Case study: a small protein binder on the face of a bacterial N-acetyltransferase

The target is an N-acetyltransferase from Streptococcus parasuis, possibly a single domain of it. Enzymes of this family transfer an acetyl group from acetyl-coenzyme A to an acceptor molecule.

Target sequence: MKDLNLVAEADGQLVGHILYVASEITADGIRLPSLTFGPFSISPEHRGRGCGQALLEHSMALAENSGAVLVAITGFPDYYSRFGFVKGKEVGIRYQEDPEADYFLVKLFRPEALDDRDWWFTDPPGYEVNEAELQVFDQTFSAKEKLVLPGQLGE

The site combines a strand, running from Asp3 to Ala10, with a neighbouring helical surface that includes Cys51, Ala54, Leu55, His58, Ala61, Leu62 and Asn65. Leucines make much of it greasy, while Asp3, Glu9 and His58 add polar character.

The binder is a minibinder of 66 residues.

Starting binder sequence: QSAIDQYLKNLKDGTKISEKQEGDIKITVYEFKDGTIRRVRQKKDRMIIEIIKDGFKLTIYVTIIN

Here is the predicted structure of the unmutated complex.
Amino acid sequence: MKDLNLVAEADGQLVGHILYVASEITADGIRLPSLTFGPFSISPEHRGRGCGQALLEHSMALAENSGAVLVAITGFPDYYSRFGFVKGKEVGIRYQEDPEADYFLVKLFRPEALDDRDWWFTDPPGYEVNEAELQVFDQTFSAKEKLVLPGQLGE
Amino acid sequence: QSAIDQYLKNLKDGTKISEKQEGDIKITVYEFKDGTIRRVRQKKDRMIIEIIKDGFKLTIYVTIIN
């Protein structure tokens, strides 16, 4: 499984970034490939409110063609539901760190691969956003928009 | 499967109006009903997607990391 890095630019300015990292779901010793994204940010000074939607939609199309069976994230259900994310627990996939989390969301690319098993997702090993890296990224974008960034939920 | 591919392909149904190969770079241009133009330049594990509407351009740089 390969990582996907996407950077969006408008008028010579960086307006957004999303990074997908290889992950997996497991059930009964069976592993299926998935993707998760942690940092997803949109500059508050971008011109159109559609830039975030365009970045997310194009990145999801690429993620679906990667061989992953789903994308798993932590985030606000109300925001991500319009992109086809649902609560993982409602489709038989539970977050290991918080199995009843309403903020654990998945978008299924291959629902037939799940086979009605009880699946588990764990954050990829060794994958934590370094705080110094996060501050450099935040300095590229206005601080006003970082409070809504999904990466702040996926510690 | 084909319905899911169609859904994702239909980020507003586009008509391919140009396709070129310039060396190892493939360049494809799509036109959408709302006047949006999408230009895709692809080489190996890198892609540049330009989305142009009403004089505004959004450029997305994609890297696939091995």

Its fifth strand lies along the target's strand. The backbones of binder residues Thr59, Tyr61, Thr63 and Ile65 hydrogen-bond with those of target Glu9, Val7, Asn5 and Asp3. Between them, Leu58, Ile60, Val62 and Ile64 place side chains against the target. Met47 and Ile51, on strand 4, reach target Leu62 and His58.

Every structure and every binding effect described here is computed; none has been measured. Each mutant is compared with the working design, the best predicted so far, and replaces it only if predicted to bind better.

The first mutant carries L58P. Leu58 sits in strand 5 and packs against target Cys51. If the binder is edited by L58P, it is predicted to bind the target far less strongly, so the working design stays as it is. Pro58 has no reliably predicted placement. Proline lacks the backbone N-H that strands use for pairing, which probably disturbs this strand.

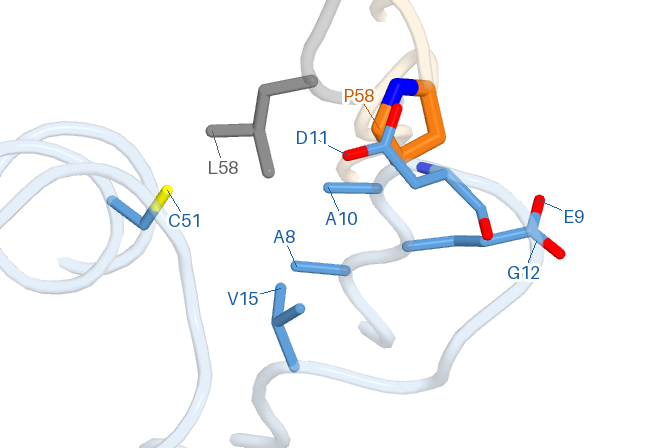
L58P near target Glu9, Ala10 and Cys51, with the old side chain gray, the new one orange and the target's residues blue; the mutant is laid onto the earlier design's pose. Here and below, any dashes link polar atoms that lie close in one sampled model; the text follows the consensus of the predictions, so the two can differ.

The next mutant combines M47R and I60S. Met47 packs on target Leu62, and Ile60, in the middle of strand 5, packs on target Leu6, Leu55 and His58. The double mutant looks, by prediction, like a far worse binder than the working design, which is kept. Neither new residue is placed with confidence. Both substitutions put a polar side chain where a greasy one met leucine, a likely cost, but their shares cannot be separated.

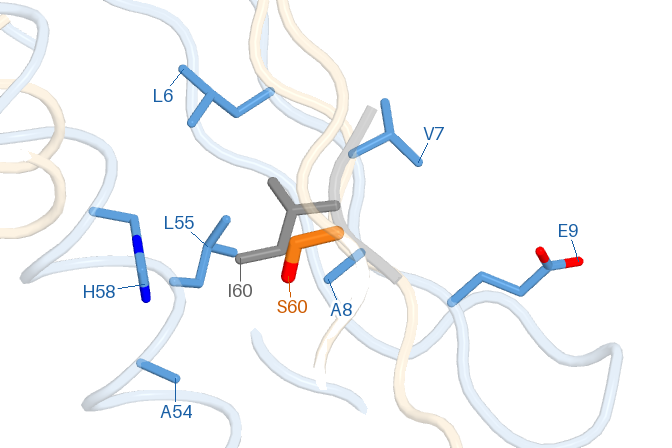
I60S near target Leu6, Leu55 and His58, with the mutant laid onto the earlier design's pose.

I4L changes a residue in helix 1 that has no lasting contact with the target. Adding I4L to the binder should make binding no different, according to the prediction, and the working design is unchanged. Leu4 just grazes target Leu62. The two side chains are equally greasy and alike in size, which may be why little changes.

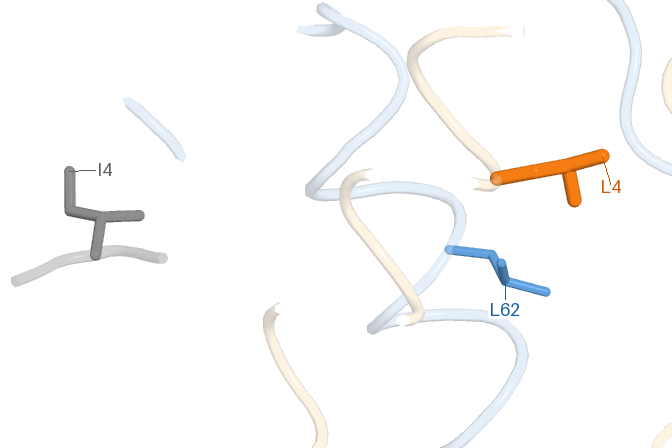
I4L near target Leu62, with the old binder laid onto the new pose.

D5Q and I60V come together. Asp5, in helix 1, has no lasting target contact; Ile60 packs on target Leu6, Leu55 and His58. For this pair, the model expects binding to fall by a large margin, and the working design stays. Val60 still packs on Leu6 but loses Leu55 and His58, Gln5 touches nothing steadily, and the binder shifts, bringing Leu58 against target Val15. Valine is smaller than isoleucine and may fill the site less well, though D5Q could contribute.

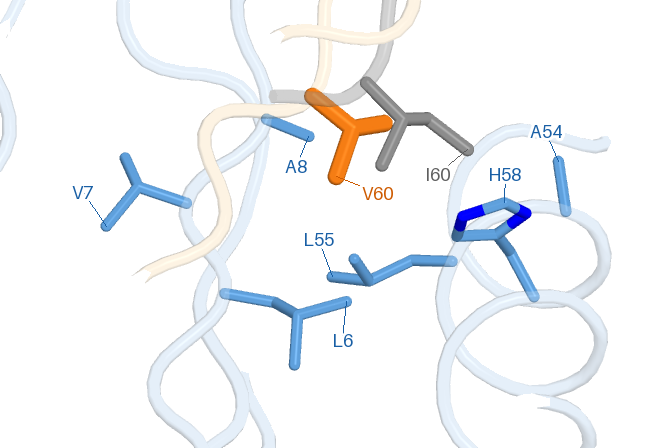
I60V near target Leu6, Leu55 and His58.

F56Y and I65K both fall in strand 5. Phe56 packs on target Ala10 and Cys51; Ile65 pairs with Asp3 through its backbone and also packs on it. If the working design is edited by F56Y and I65K, it is predicted to bind less strongly, and the pair is not carried forward. Yet Tyr56 keeps both its contacts, and Lys65 keeps its backbone bond while forming a salt bridge with target Glu133. Elsewhere, Ile25 packs on target Phe141, Ile48 on Phe137, and Arg41 forms a salt bridge with Glu145. The contacts do not explain the loss.

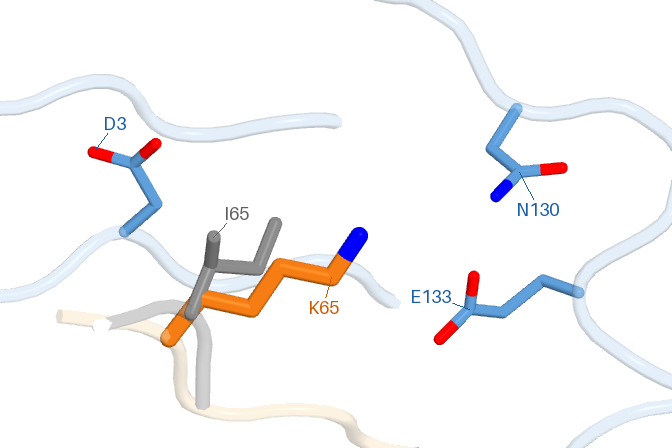
I65K near target Asp3, Asn130 and Glu133, with the old binder laid onto the new pose.

V62Y and I65H are also neighbours in strand 5. Val62 packs on target Leu6 and Leu62, while Ile65 pairs with and packs on Asp3. The double mutant looks, by prediction, like a far worse binder than the working design, which remains in place. Neither new side chain has a dependable position. Tyrosine is much larger than valine and may not fit between the leucines, but I65H may share the blame.

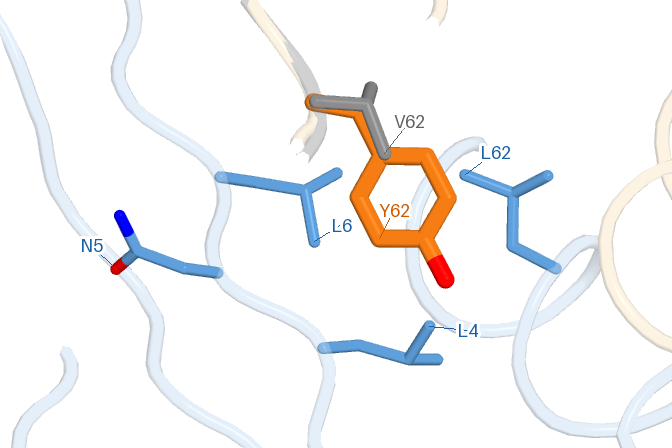
V62Y near target Leu4, Leu6 and Leu62, with the mutant laid onto the earlier design's pose.

L11E and T63S are tried together. Leu11, in helix 1, brushes target His58; Thr63 pairs with target Asn5 through its backbone. Adding both to the binder should make binding no different, the prediction says, and neither is kept. Glu11 has no lasting contact, while Ser63 retains the backbone bond. That bond does not depend on the side chain, which may be why the smaller serine is tolerated.

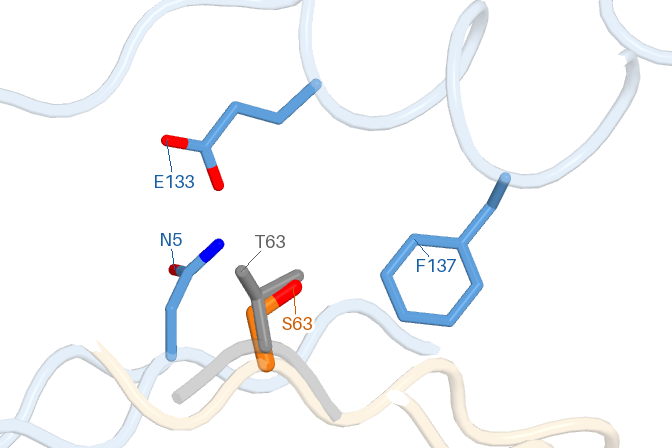
T63S near target Asn5, Glu133 and Phe137, with the old binder laid onto the new pose.

Q6G lies in helix 1 and D45N in a loop. Neither Gln6 nor Asp45 has a steady target contact. For this pair, the model expects binding to rise, and both substitutions enter the working design. Gly6 comes only lightly against target Asn65, and Asn45 touches nothing steadily. The contacts do not account for the gain, nor show which substitution matters.

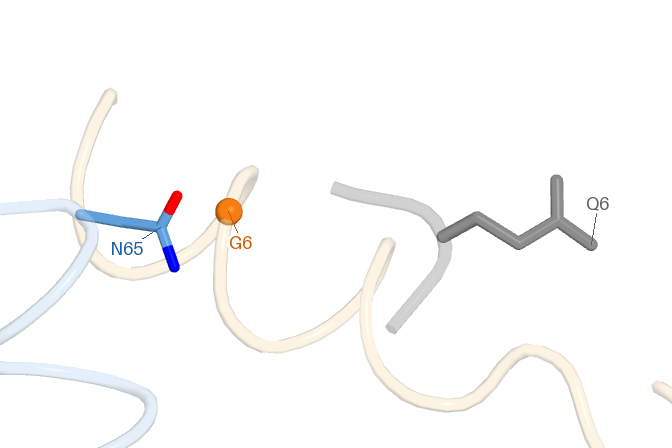
Q6G near target Asn65, with the old binder laid onto the new pose.

A3I is a single substitution in helix 1, where Ala3 lightly meets target Leu62, Asn65 and Ser66. If the working design is edited by A3I, it is predicted to bind the target more strongly, so Ile3 is carried forward. Ile3 packs firmly on Leu62 and Ser66, although binder Arg38 loses its packing on target His58. The larger greasy side chain probably covers Leu62 better than alanine can.

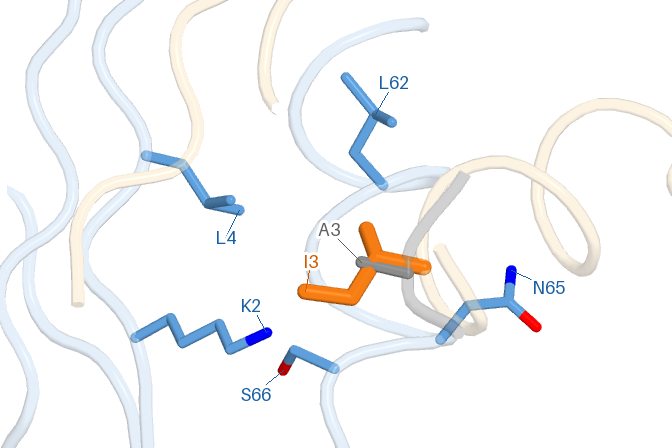
A3I near target Leu62, Asn65 and Ser66, with the old binder laid onto the new pose.

L11F and R38Y follow. In the current working design Leu11 has no steady contact, and Arg38, in strand 3, only skims target His58. The double mutant looks, by prediction, like a better binder than the working design and takes its place. Phe11 still makes no steady contact, but Tyr38 packs on His58. An aromatic ring may suit the histidine ring better than arginine does, though the part played by L11F is unknown.

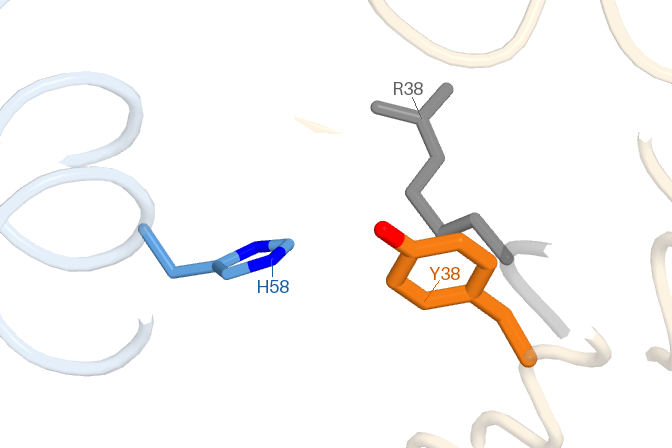
R38Y near target His58.

V29I, in strand 2, is paired with E50R, in strand 4. Neither Val29 nor Glu50 touches the target steadily. Adding both to the binder should make binding far weaker, according to the prediction, and the working design stands. The new residues make no steady contact either. Tyr61 gains packing on target Phe141, and Phe56 loses packing on target Arg49. These small changes do not explain so large a fall, and the two substitutions cannot be told apart.

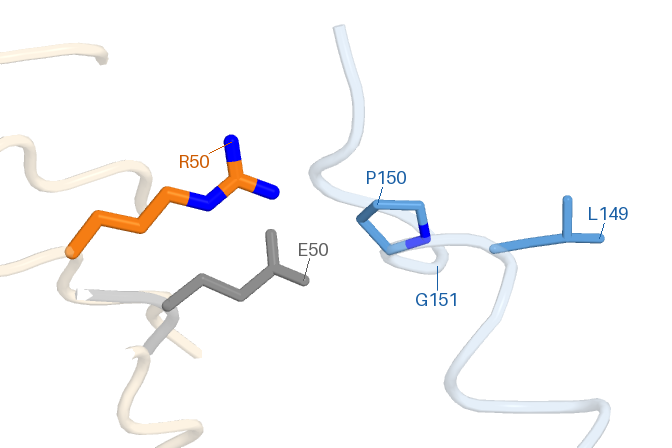
E50R near target Leu149, Pro150 and Gly151.

R46Y alters a strand 4 residue without a steady target contact. For R46Y, the model expects binding to hold, and the working design is kept. Tyr46 also makes no steady contact. The binder shifts somewhat, and Asn66 gains a hydrogen bond to target Lys2, with no predicted benefit.

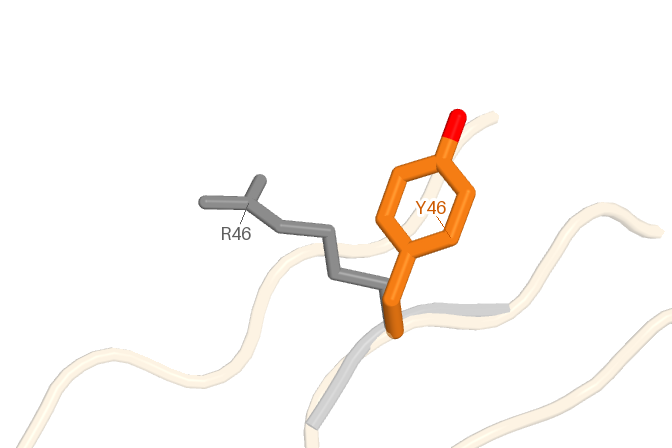
R46Y, with the old binder laid onto the new pose and no target residue close enough to be drawn.

R41N and L58F are combined. Arg41, in strand 3, has no steady contact, while Leu58 packs on target Cys51. If the working design is edited by both, it is predicted to bind just as strongly, so neither is adopted. Phe58 packs on target Ala8, Cys51 and Ala54, Asn66 hydrogen-bonds to Lys2, and Asn41 touches nothing steadily. Position 58 seems to accept a larger greasy side chain, without evident reward for the added contacts.

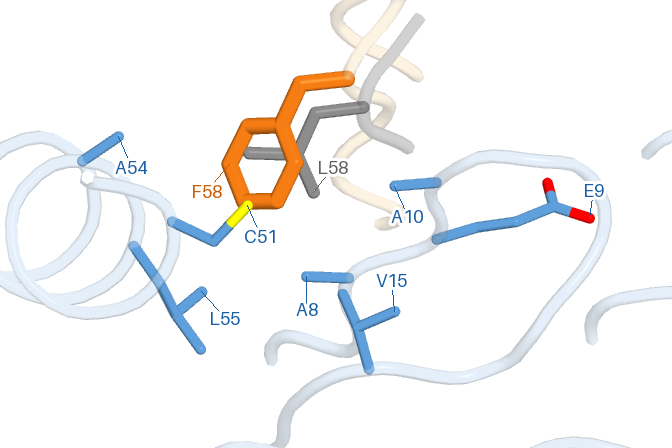
L58F near target Ala8, Cys51 and Ala54.

V62T tests position 62 alone, where Val62 packs on target Leu6 and Leu62. The mutant looks, by prediction, like a far worse binder than the working design, which is retained. Thr62 nevertheless keeps both contacts. Threonine is close to valine in size but carries a hydroxyl, and placing that polar group against two leucines is a likely cost.

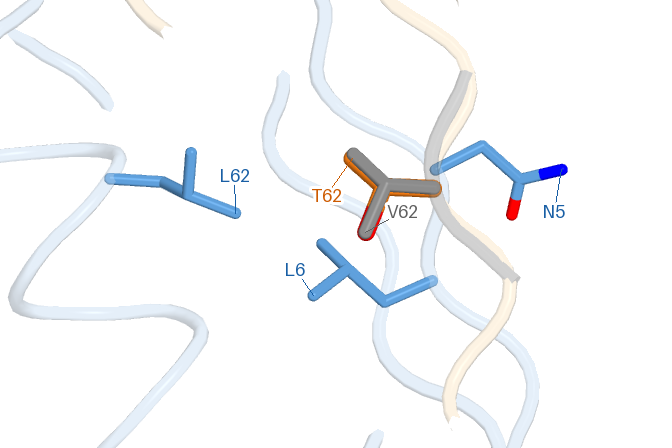
V62T near target Asn5, Leu6 and Leu62.

Y61F removes a hydroxyl from strand 5. Tyr61 pairs with target Val7 through its backbone, and it hydrogen-bonds to and packs on target Glu9. Adding Y61F to the binder should make binding no different, the prediction says, and Tyr61 stays. Phe61 keeps the backbone pairing and the packing but loses the hydrogen bond to Glu9, and the binder shifts. That bond seems to contribute little overall.

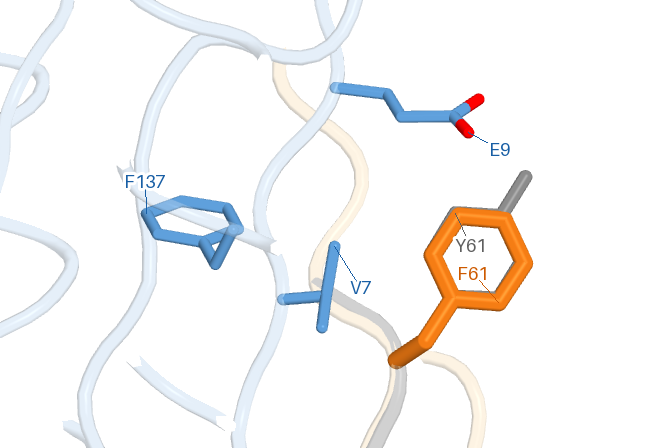
Y61F near target Val7, Glu9 and Phe137.

R46K returns to position 46, where Arg46 has no steady contact. For R46K, the model expects binding to hold, and arginine remains. Lys46 packs on target Thr140, a contact that brings no predicted gain. The positive charge is preserved, but since tyrosine was also tolerated here, charge appears to matter little.

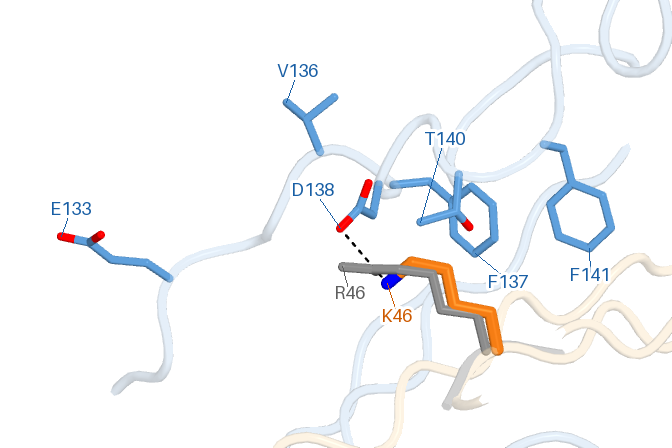
R46K near target Phe137, Thr140 and Phe141.

I27W, in strand 2, is joined by Y38K. Ile27 has no steady contact, and Tyr38 packs on target His58. If the working design is edited by both, it is predicted to bind less strongly, and neither is kept. Trp27 still has no steady contact, while Lys38 meets His58 only lightly. Losing the aromatic packing may explain the drop, though I27W may add to it.

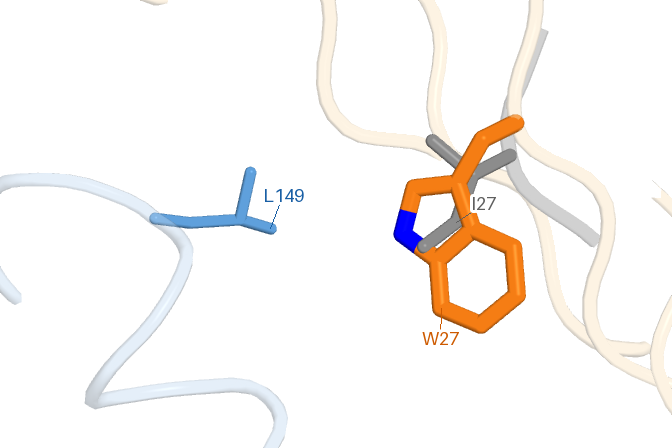
I27W near target Leu149.

R39Y changes another strand 3 residue, Arg39, which has no steady target contact. The mutant looks, by prediction, like neither a better nor a worse binder than the working design, and Arg39 stays. Tyr39 makes no steady contact, and the binder shifts slightly. With no contact at stake before or after, an even result is unsurprising.

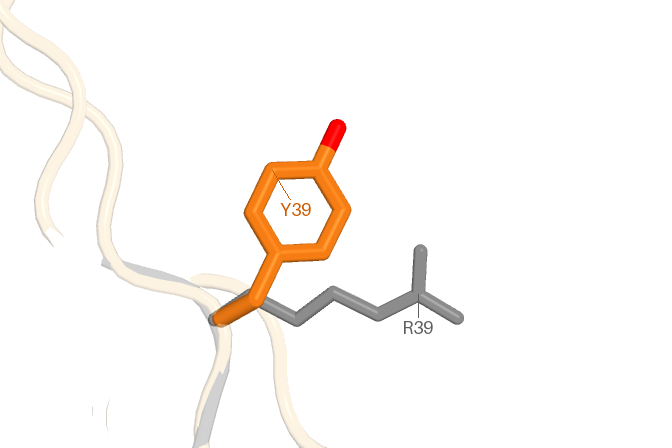
R39Y, with the old binder laid onto the new pose and no target residue close enough to be drawn.

No further mutant follows, so the best design is the working design with Q6G, D45N, A3I, L11F and R38Y. It is predicted to bind far more strongly than the starting binder. Its strand pairing is intact, Ile3 and Tyr38 add packing, and Tyr7 both packs on and hydrogen-bonds to target His58.

Final binder sequence: QSIIDGYLKNFKDGTKISEKQEGDIKITVYEFKDGTIYRVRQKKNRMIIEIIKDGFKLTIYVTIIN

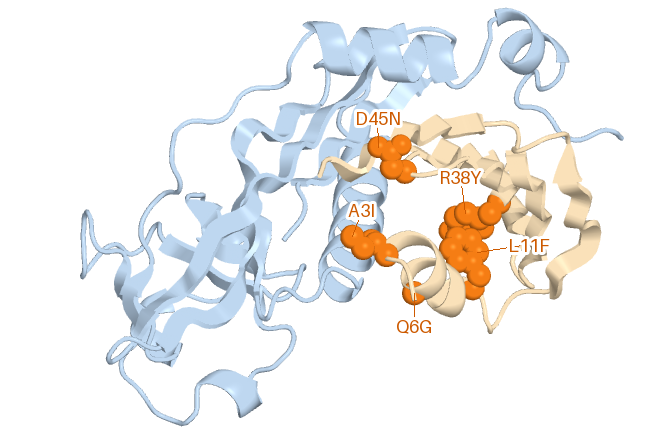
The whole final complex, with the target pale blue, the binder pale orange, and the side chains that differ from the start shown as orange spheres.

What this target wants, as far as the predictions show, is a well-formed strand beside its own strand, with greasy side chains facing its leucines. Position 62 carries the clearest lesson: they favor valine, and threonine alone is costly. Position 60 appears to need isoleucine, although serine and valine were each tried only alongside another substitution. Position 58 accepts leucine and, in company with R41N, phenylalanine, but not proline. In helix 1, isoleucine at position 3 is favored over alanine for covering Leu62. At position 38, tyrosine against His58 looks better than arginine or lysine, with some doubt because each comparison included a second change.

Other positions are more forgiving. Phenylalanine serves at 61 as well as tyrosine, and position 46 tolerates several side chains. The predictions advise against proline within the pairing strand and polar groups against Leu6 and Leu62. They also urge caution at positions without target contacts: V29I with E50R is predicted to be very costly, for reasons the interface does not reveal. Nor do added contacts guarantee a gain, as the lysine at position 65, tried with F56Y, shows.